Substitutions at a Nanobody Interface with a Nuclear Receptor Domain

The surface that the binder covers is mostly helical. A greasy strip runs along it, with lysines and acidic residues at its edges, and beside it a helix end gives way to a glycine-containing loop. The target is a nuclear receptor domain-containing protein from a gastropod, perhaps one domain of it; such proteins typically grip DNA through a zinc-binding domain. The binder is a nanobody, a single antibody domain that reaches its target mainly through three loops, CDR1 to CDR3. Nothing here comes from the bench: the structures are modelled, and each effect is called from a structure prediction model's own score for the interface. Whether any of these designs binds is unknown. Both chains are numbered sequentially.

Target sequence: MPVGAIPFPFGDCRICNDKATGVHYGVATCEGCKGFFRRSIPKGEKYKCFFGGQCVISPQNRNRCKACRFKKCLDTGMAIDGMIFQILHSKSC

Starting nanobody: QVQLQESGGGLVQPGGSLRLSCAASGDVSSIANMGWYRQSPGKQRELVATIYRAGGTKHVYSVKGRFTISRENAKNAWYLQMNSLKPEDTGVYYCHALTYRLRSSWGQGTQVTVSS

This is the structural model for those sequences.
């Protein structure tokens, strides 16, 4: 069966509204937000918003505020396997 | 800090229903997602369901269609409606919150027992 070349069957990235490339960490996202979320797990608690904490994330400006982008990732449901387990109680994160 | 208090556990017959409640207090604005975990005798604590700030939910396969997580923002509370209960659902159910700093808060747990 030829897959009918629907290059973006996942619609828009739920984080930034770029084209989604698949379900990544439980949410339909673009490659950029996929990589950003993965890199942000060890660093995201240190991100700060310098613009009031409610930045709108779009394809053109998604790198402007890492804090708001990461917050949106979490609010939307992005998670890694073992994220809760790593945090739960065996070691400090 | 976030404090969590569960209620609603108990003894119920197979096929019955229970509704678990979790009330959050303290720094509730720091909570990114909310959930329920359970621990059955002899097993590790496992995820049951999660609800996210944006409204999405996820349920573990074994409870999909039977359990529903929901939230009430005005009360800083979330709930687990458990229908069609089976003996395998027996365990201690824990309310869970994950903060934006990736720190977990847990309730003390509430016992759910499903037996004839």
């Amino acid at each position: 069966m030829p897959v009918g070349a629907i290059p973006f069957p996942f619609g828009d990235c739920r984080i930034c509204n770029d084209k989604a490339t698949g379900v990544h960490y439980g949410v339909a996202t673009c490659e950029g937000c996929k990589g950003f979320f993965r890199r942000s797990i060890p660093k995201g608690e240190k991100y700060k918003c310098f613009f009031g904490g409610q930045c709108v994330i779009s394809p053109q400006n998604r790198n402007r505020c890492k804090a708001c982008r990461f917050k949106k990732c979490l609010d939307t449901g992005m998670a890694i396997d073992g994220m809760i387990f790593q945090i739960l109680h065996s070691k400090s994160c | 800090q976030v404090q969590l208090q569960e209620s609603g556990g108990g003894l119920v017959q197979p096929g019955g229903s229970l509704r678990l409640s979790c009330a959050a207090s303290g720094d509730v604005s720091s909570i990114a997602n909310m959930g329920w975990y359970r621990q059955s005798p002899g097993k590790q604590r496992e995820l049951v369901a999660t609800i996210y700030r944006a409204g999405g939910t996820k349920h573990v396969y074994s409870v999909k269609g039977r359990f529903t997580i929901s939230r009430e923002n005005a009360k800083n509370a979330w709930y687990l409606q458990m229908n069609s209960l089976k003996p395998e659902d027996t365990g201690v159910y824990y309310c869970h919150a994950l903060t934006y700093r990736l720190r977990s808060s847990w309730g003390q747990g509430t016992q759910v027992t499903v037996s004839s």

In the starting model, CDR3 lies over the greasy strip. The binder's Leu102 packs against the target's Ile41, Phe70 and Leu74, Tyr100 contacts Lys71, Leu74 and Asp75, and Arg101 meets Glu45. CDR2 follows the helix end, where the backbones of Arg53 and Ala54 hydrogen-bond with the backbone of Asp75 and Tyr52 rests on Gly77. Each variant below is compared with the parent sequence, meaning the best design so far.

The first variant puts arginine in place of Leu102, the CDR3 residue packed among Ile41, Phe70 and Leu74. The mutation is predicted to impair binding severely, and the parent sequence stands. The model no longer places the binder with confidence, so no new contacts can be read. A likely reason is that a charged side chain is poorly suited to a greasy pocket.

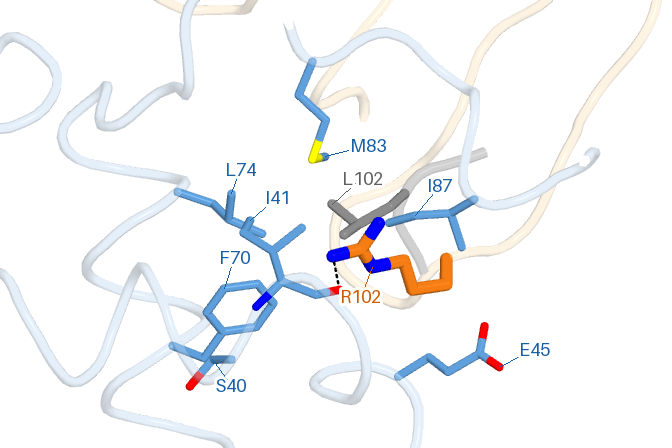
Arginine (orange) in place of Leu102 (gray), with target residues including Ile41, Phe70 and Leu74 in blue. Throughout, dashed lines are the polar contacts of just the one model drawn; only those that persist from model to model count as bonds in the text.

The same leucine is next replaced by tryptophan, which is greasy but much larger. This variant is far inferior by the score, and the parent sequence is kept. Again the model settles on no reliable placement. Since tryptophan is not charged, size is the likelier problem here.

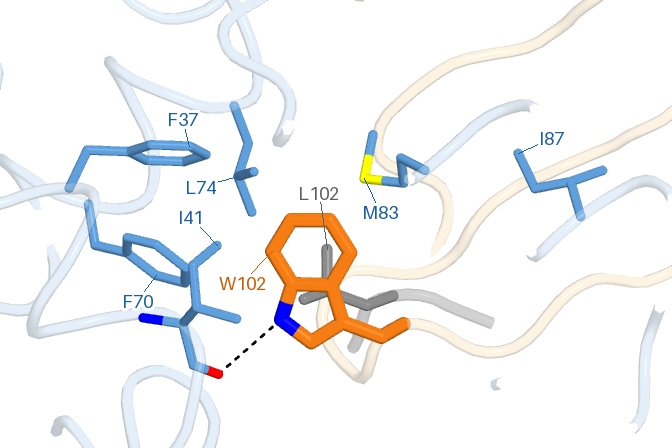
Tryptophan in place of Leu102, with target residues including Phe37, Ile41, Phe70 and Leu74.

Two CDR2 mutations come together: threonine in place of Tyr52, which rests on Gly77, and glycine in place of Ala54, whose backbone hydrogen-bonds with that of Asp75. Predicted binding is sharply reduced, and neither mutation is carried forward. The model gives no trustworthy pose. Threonine lacks the tyrosine's broad ring, which may matter, but the pair cannot be separated.

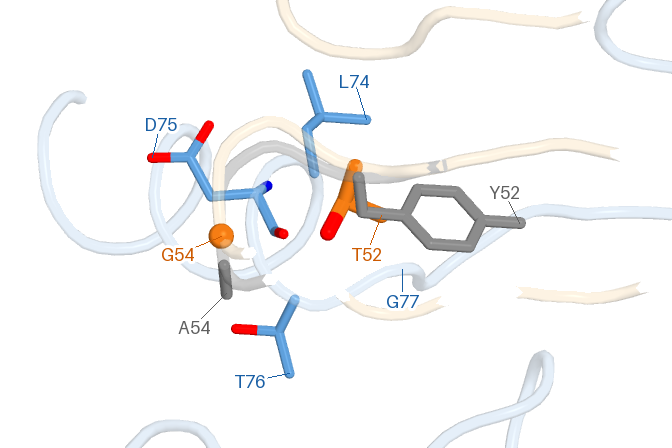
Threonine in place of Tyr52 and glycine in place of Ala54, laid onto the earlier pose, near Leu74, Asp75, Thr76 and Gly77.

Tyrosine in place of Ser104 tests the far end of CDR3, where the serine only grazes the target's Ile87. The mutation is predicted to be deleterious, though less drastically than those before it, and the parent sequence remains. Tyr104 finds no lasting contact of its own. The binder shifts, and Ala32 loses Leu74, Arg53 its backbone bond with Asp75, and Arg101 its packing on Glu45. The bulkier side chain probably disturbs the fit.

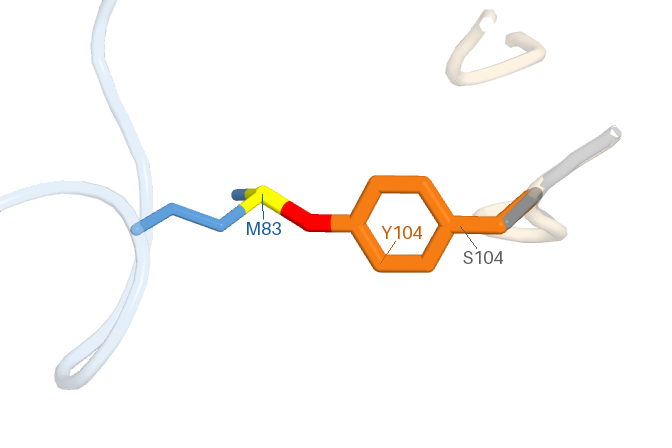
Tyrosine in place of Ser104, with the old binder laid onto the new pose, near Met83 of the target.

Isoleucine now takes the place of Ala54, whose backbone bonds with that of Asp75 while its small side chain adds little. The mutation is expected to enhance affinity, and this variant becomes the parent sequence. Ile54 keeps the backbone bond and also packs against Asp75, and neighbouring Gly55 gains a backbone bond to the same residue, although Ala32 loses its packing on Leu74. The larger side chain probably helps by offering more surface to pack.

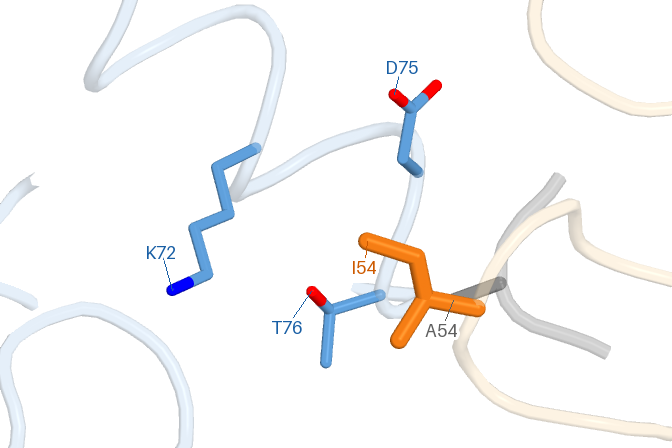
Isoleucine in place of Ala54, with Lys72, Asp75 and Thr76 of the target.

With Ile54 in place, the next variant carries tyrosine in place of Ala32, a CDR1 residue that lightly brushes Leu74 and Asp75, and leucine in place of Tyr52, which now packs on Thr76 and Gly77. It is predicted to be strongly deleterious, so the parent sequence is unchanged. No pose is reliable enough to interpret. Added bulk at 32 and a lost aromatic ring at 52 are both plausible causes.

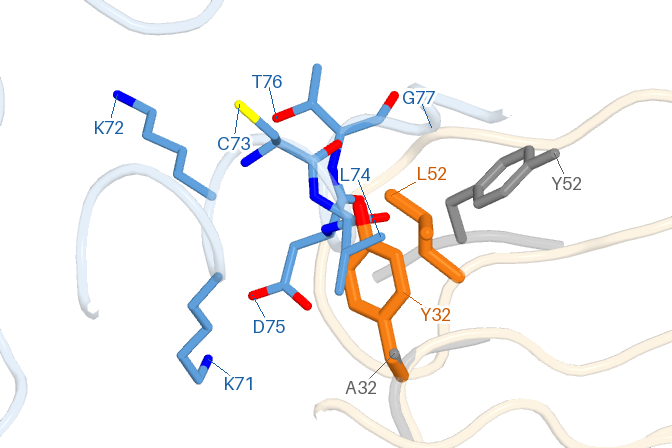
Tyrosine in place of Ala32 and leucine in place of Tyr52, laid onto the earlier pose, with target residues from Lys71 to Gly77.

Serine then replaces both Tyr52 and its neighbour Arg53, which packs on Asp75 and bonds to it backbone to backbone. Predicted binding falls steeply, and both mutations are dropped. Yet new hydrogen bonds do appear: Ser52 reaches the backbone of Asp75, Ser53 reaches Asp75 itself, and Asn33 reaches the backbone of Leu74. Ile54 also touches Thr76, while Gly55 loses its backbone bond as the pose shifts. These small polar side chains probably cannot replace the packing surface that is lost.

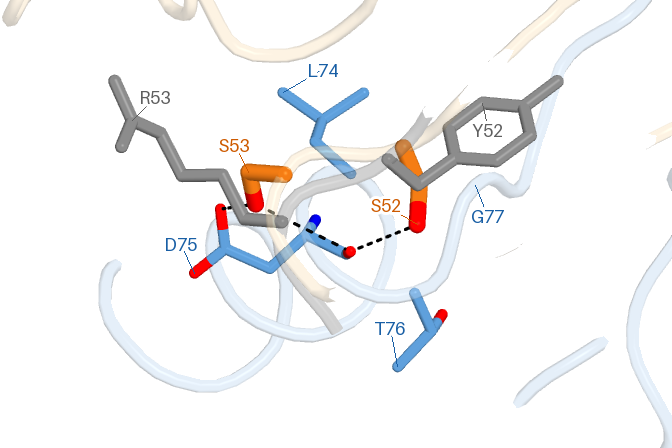
Serine in place of Tyr52 and of Arg53, with Leu74, Asp75, Thr76 and Gly77 of the target.

Leucine in place of Ile54 is paired with threonine in place of Ser104, which still only skims Ile87. The pair is expected to reduce affinity, plainly but not drastically, and the parent sequence is retained. Locally the contacts look fuller: Leu54 keeps its backbone bond and packs on Asp75 and Thr76, Thr104 packs on Leu88, and Arg53 forms a salt bridge with Asp75. Against this, Arg53 sits near the like-charged Lys71, Gly55 loses its backbone bond, and Lys58 loses its bond to the backbone of Gly26. Those losses may outweigh the gains.

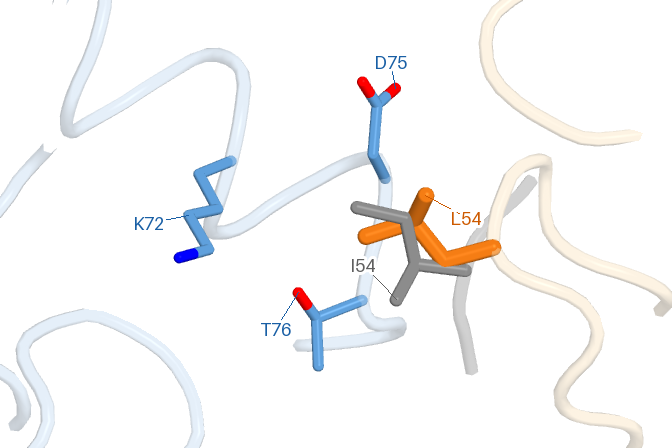
Leucine in place of Ile54, with Lys72, Asp75 and Thr76 of the target.

Two more CDR2 mutations arrive together: phenylalanine in place of Tyr52, which packs on Thr76 and Gly77, and arginine in place of Lys58, whose side chain hydrogen-bonds to the backbones of Gly26 and Gly77. Predicted binding is improved, and both mutations enter the parent sequence. Phe52 still packs on Gly77, though no longer on Thr76. Arg58 keeps both hydrogen bonds and packs on the two glycines as well. The pose shifts, Tyr100 gains a hydrogen bond to Lys71, and Trp106 leaves Leu88. Arginine's larger side chain may help, but the shares of the two mutations are unknown.

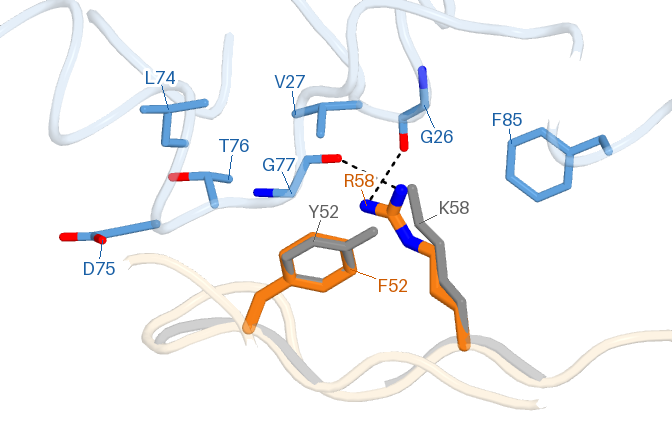
Phenylalanine in place of Tyr52 and arginine in place of Lys58, with the old binder laid onto the new pose, near Gly26, Asp75 and Gly77.

Phenylalanine in place of Tyr100 removes a single hydroxyl group. In the parent sequence, Tyr100 hydrogen-bonds to Lys71 and Asp75 and packs on both, and on Leu74. The variant is far inferior by the score and is set aside, with no confident placement to examine. Because the ring is retained, the missing hydroxyl and its hydrogen bonds are the likely cause.

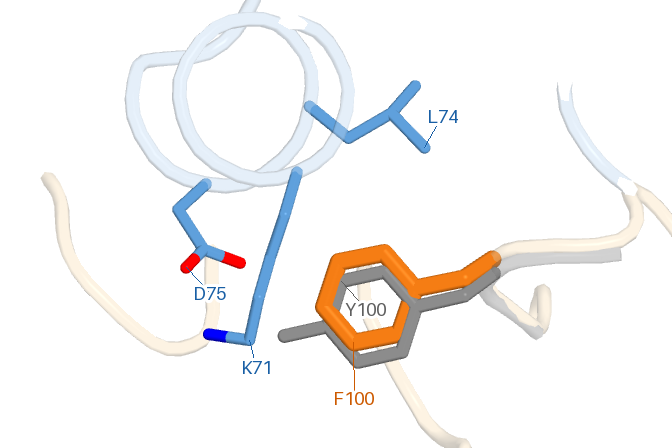
Phenylalanine in place of Tyr100, laid onto the earlier pose, with Lys71, Leu74 and Asp75.

Valine in place of Ile54 is a gentle change on paper, trimming a greasy side chain that packs on Asp75. Even so, it is predicted to impair binding badly, and isoleucine stays. Val54 keeps the backbone bond and packs on Asp75 and Thr76, so its own contacts do not explain the result. The pose shifts, however, and Gly55 loses its backbone bond, Arg58 its packing on Gly77, and Tyr100 its bond to Lys71.

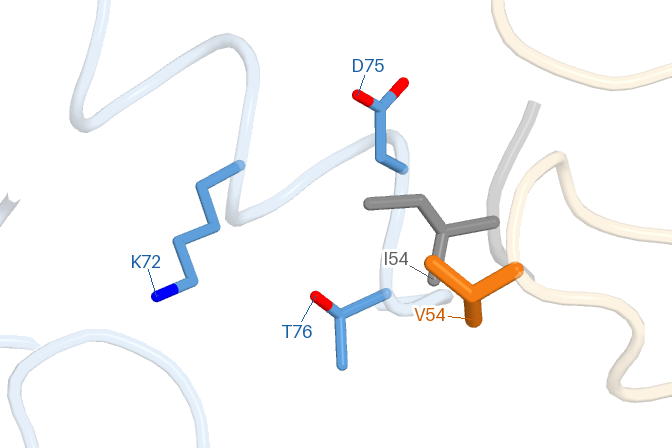
Valine in place of Ile54, with Lys72, Asp75 and Thr76 of the target.

Arginine is tried in place of Ile54, together with glycine in place of Met34, a CDR1 residue with no steady target contact. The variant is expected to reduce affinity greatly, and the parent sequence holds. Arg54 keeps the backbone bond and packs on Lys72, Asp75 and Thr76, but its charge lies close to that of Lys72. Arg53 and Gly55 lose their backbone bonds, and Arg58 swaps the backbone of Gly26 for that of Tyr25. Like-charge repulsion may contribute, though the effect of Gly34 is not isolated.

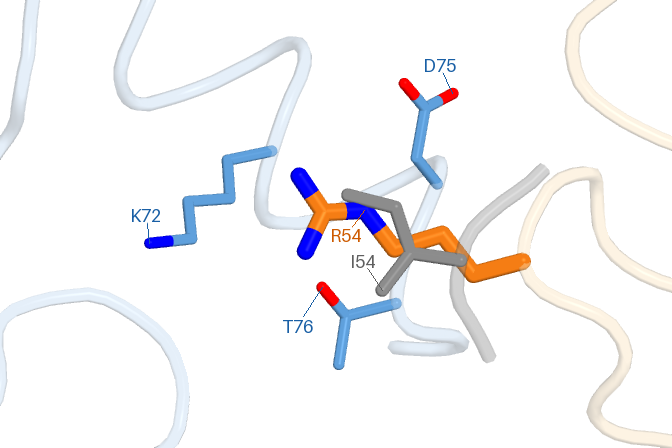
Arginine in place of Ile54, with Lys72, Asp75 and Thr76 of the target.

Leucine alone replaces Phe52, the residue that packs on Gly77. Predicted binding is again much reduced, and phenylalanine remains. The model offers no dependable pose. Leucine is greasy too, so the loss points to the aromatic ring as the feature that matters.

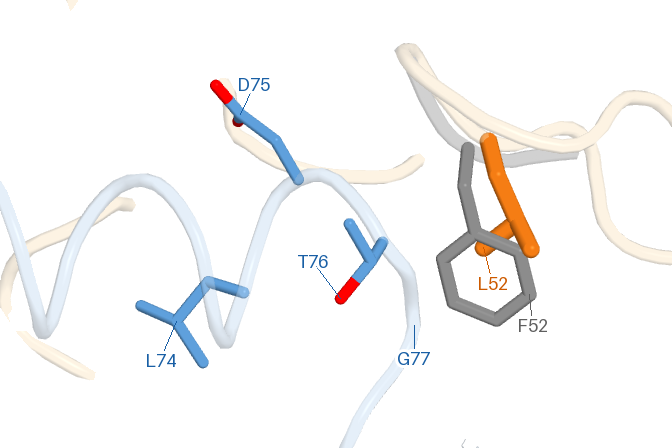
Leucine in place of Phe52, with Leu74, Asp75, Thr76 and Gly77 of the target.

Arginine in place of Phe52 is combined with isoleucine in place of Ala32, which packs on Leu74. The pair is predicted to be highly deleterious and is not kept. The binder adopts a different pose in which Ile32 scarcely meets Leu74 and Arg52 scarcely meets Gly77. Swapping a ring for a charged chain may weaken the packing, but either mutation could be responsible.

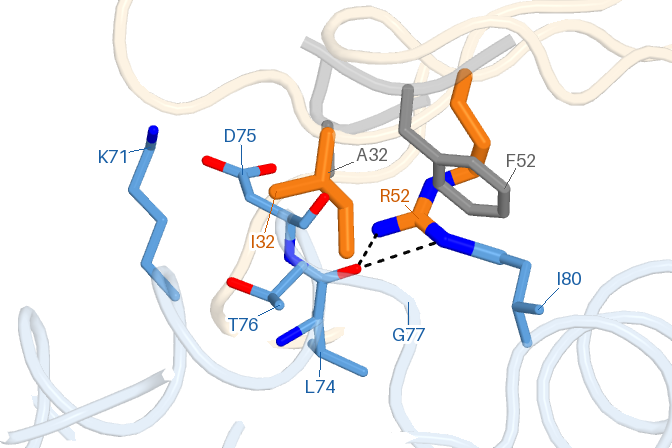
Arginine in place of Phe52 and isoleucine in place of Ala32, with target residues including Leu74, Asp75, Gly77 and Ile80.

Two CDR3 anchors change at once: alanine in place of Tyr100, with its bonds to Lys71 and Asp75, and glutamate in place of Leu102, which packs on Ile41 and Leu74. The variant is far inferior by the score, and the parent sequence persists. No placement is reliable. Alanine cannot supply the tyrosine's ring or hydroxyl, and glutamate brings charge to a greasy site.

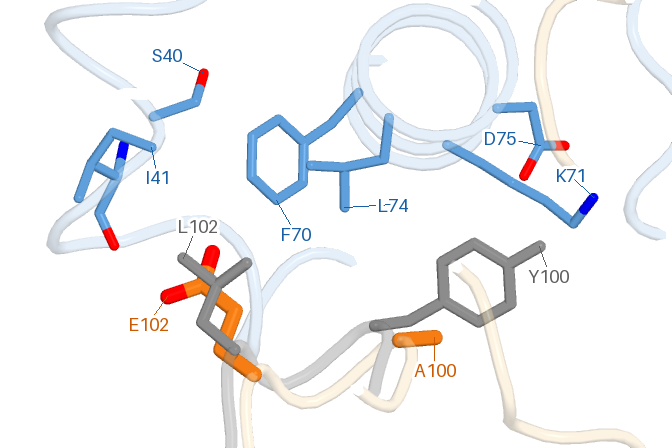
Alanine in place of Tyr100 and glutamate in place of Leu102, laid onto the earlier pose, with Ile41, Phe70, Lys71, Leu74 and Asp75.

Glycine in place of Ile54 is joined by serine in place of Arg101, which packs on Glu45. The combination is predicted to impair binding severely, and both mutations are discarded. Gly54 keeps only its backbone bond. Ser101 still packs on Glu45 and hydrogen-bonds to it, but the backbone bonds of Arg53 and Gly55 disappear, as does the packing of Arg58 on Gly77. Losing the isoleucine side chain is a plausible cause, not an isolated one.

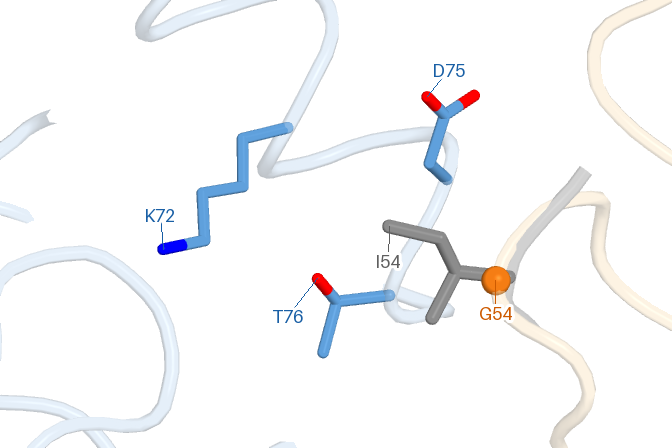
Glycine in place of Ile54, with Lys72, Asp75 and Thr76 of the target.

Histidine in place of Tyr100 keeps a ring that can hydrogen-bond. The mutation is predicted to be deleterious, a clear loss but a milder one than phenylalanine brings, and tyrosine is retained. His100 still bonds to Asp75 and packs on Lys71, but its bond to Lys71 and its packing on Leu74 and Asp75 are gone, even as Arg53 gains a salt bridge with Asp75. The smaller ring probably covers less of the surface.

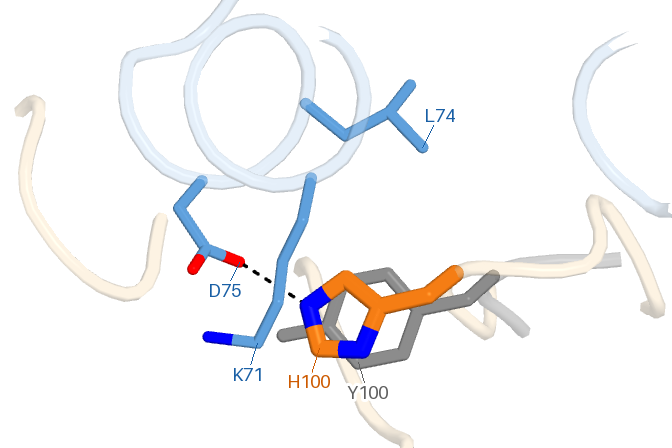
Histidine in place of Tyr100, with Lys71, Leu74 and Asp75 of the target.

Tyrosine in place of Arg53, which packs on Asp75, accompanies threonine in place of Arg103, which forms a salt bridge with Glu45. Affinity is expected to drop heavily, and both arginines stay. The pose cannot be trusted in detail. Threonine has no charge with which to pair with Glu45, which may be part of the cause.

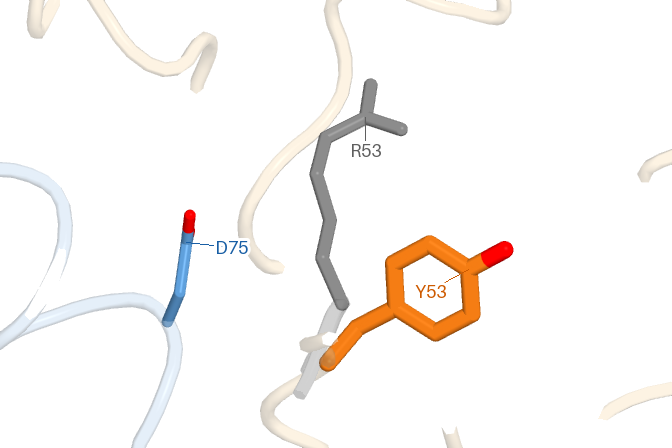
Tyrosine in place of Arg53, near Asp75 of the target.

Isoleucine in place of Tyr100 is tested with tyrosine in place of Arg103, removing the bonds to Lys71 and Asp75 along with the salt bridge to Glu45. The variant is predicted to be severely deleterious, and the parent sequence is not replaced. The model finds no confident pose. Isoleucine cannot hydrogen-bond through its side chain, and tyrosine carries no positive charge for Glu45; either loss could matter.

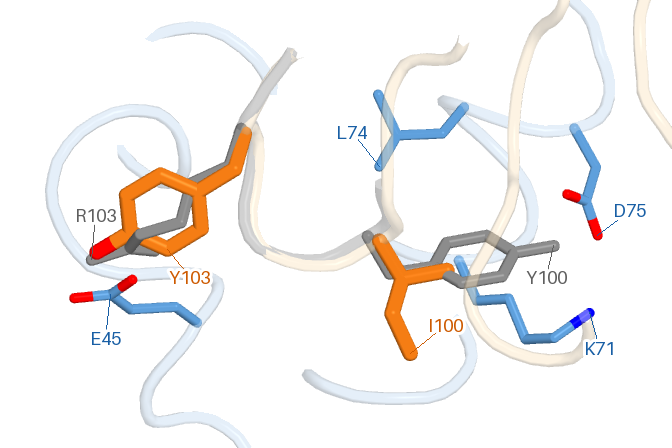
Isoleucine in place of Tyr100 and tyrosine in place of Arg103, laid onto the earlier pose, with Glu45, Lys71, Leu74 and Asp75.

The best design overall is therefore the starting nanobody with Phe52, Ile54 and Arg58. It is predicted to be far superior to the start, though the model's confidence in its interface is only moderate.

Final nanobody: QVQLQESGGGLVQPGGSLRLSCAASGDVSSIANMGWYRQSPGKQRELVATIFRIGGTRHVYSVKGRFTISRENAKNAWYLQMNSLKPEDTGVYYCHALTYRLRSSWGQGTQVTVSS

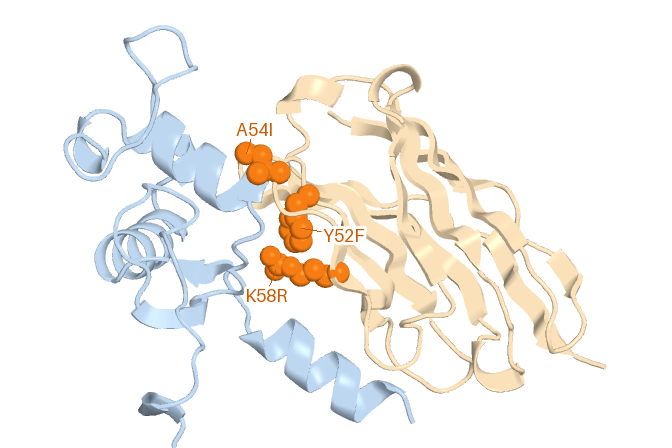
The whole final complex, with the target pale blue, the binder pale orange, and the side chains that differ from the start as orange spheres.

What the predictions favor for this target is a binder with a greasy CDR3 tip, a hydrogen-bonding ring beside it, and a closely fitted CDR2. At position 102, leucine suits the strip around Ile41 and Leu74; arginine and tryptophan each fail alone, so both charge and excess bulk are best avoided. Position 100 wants tyrosine, whose ring and hydroxyl both seem to count, since phenylalanine and histidine each fall short. Position 52 wants an aromatic ring over Gly77: leucine fails alone, and threonine, serine and arginine fail in company. Position 54 favors isoleucine beside Asp75. Alanine is weaker and valine much worse, while leucine, arginine and glycine do poorly only in pairs. At position 58, a long, positively charged side chain that can bond to the backbones of Gly26 and Gly77 looks suitable, with arginine favored over lysine only as part of a pair. Arginines at 53, 101 and 103 face Asp75 and Glu45, and keeping them is prudent, though none is tested alone. Small residues at 32 and 104 also seem safest; only tyrosine at 104 is shown to be harmful by itself.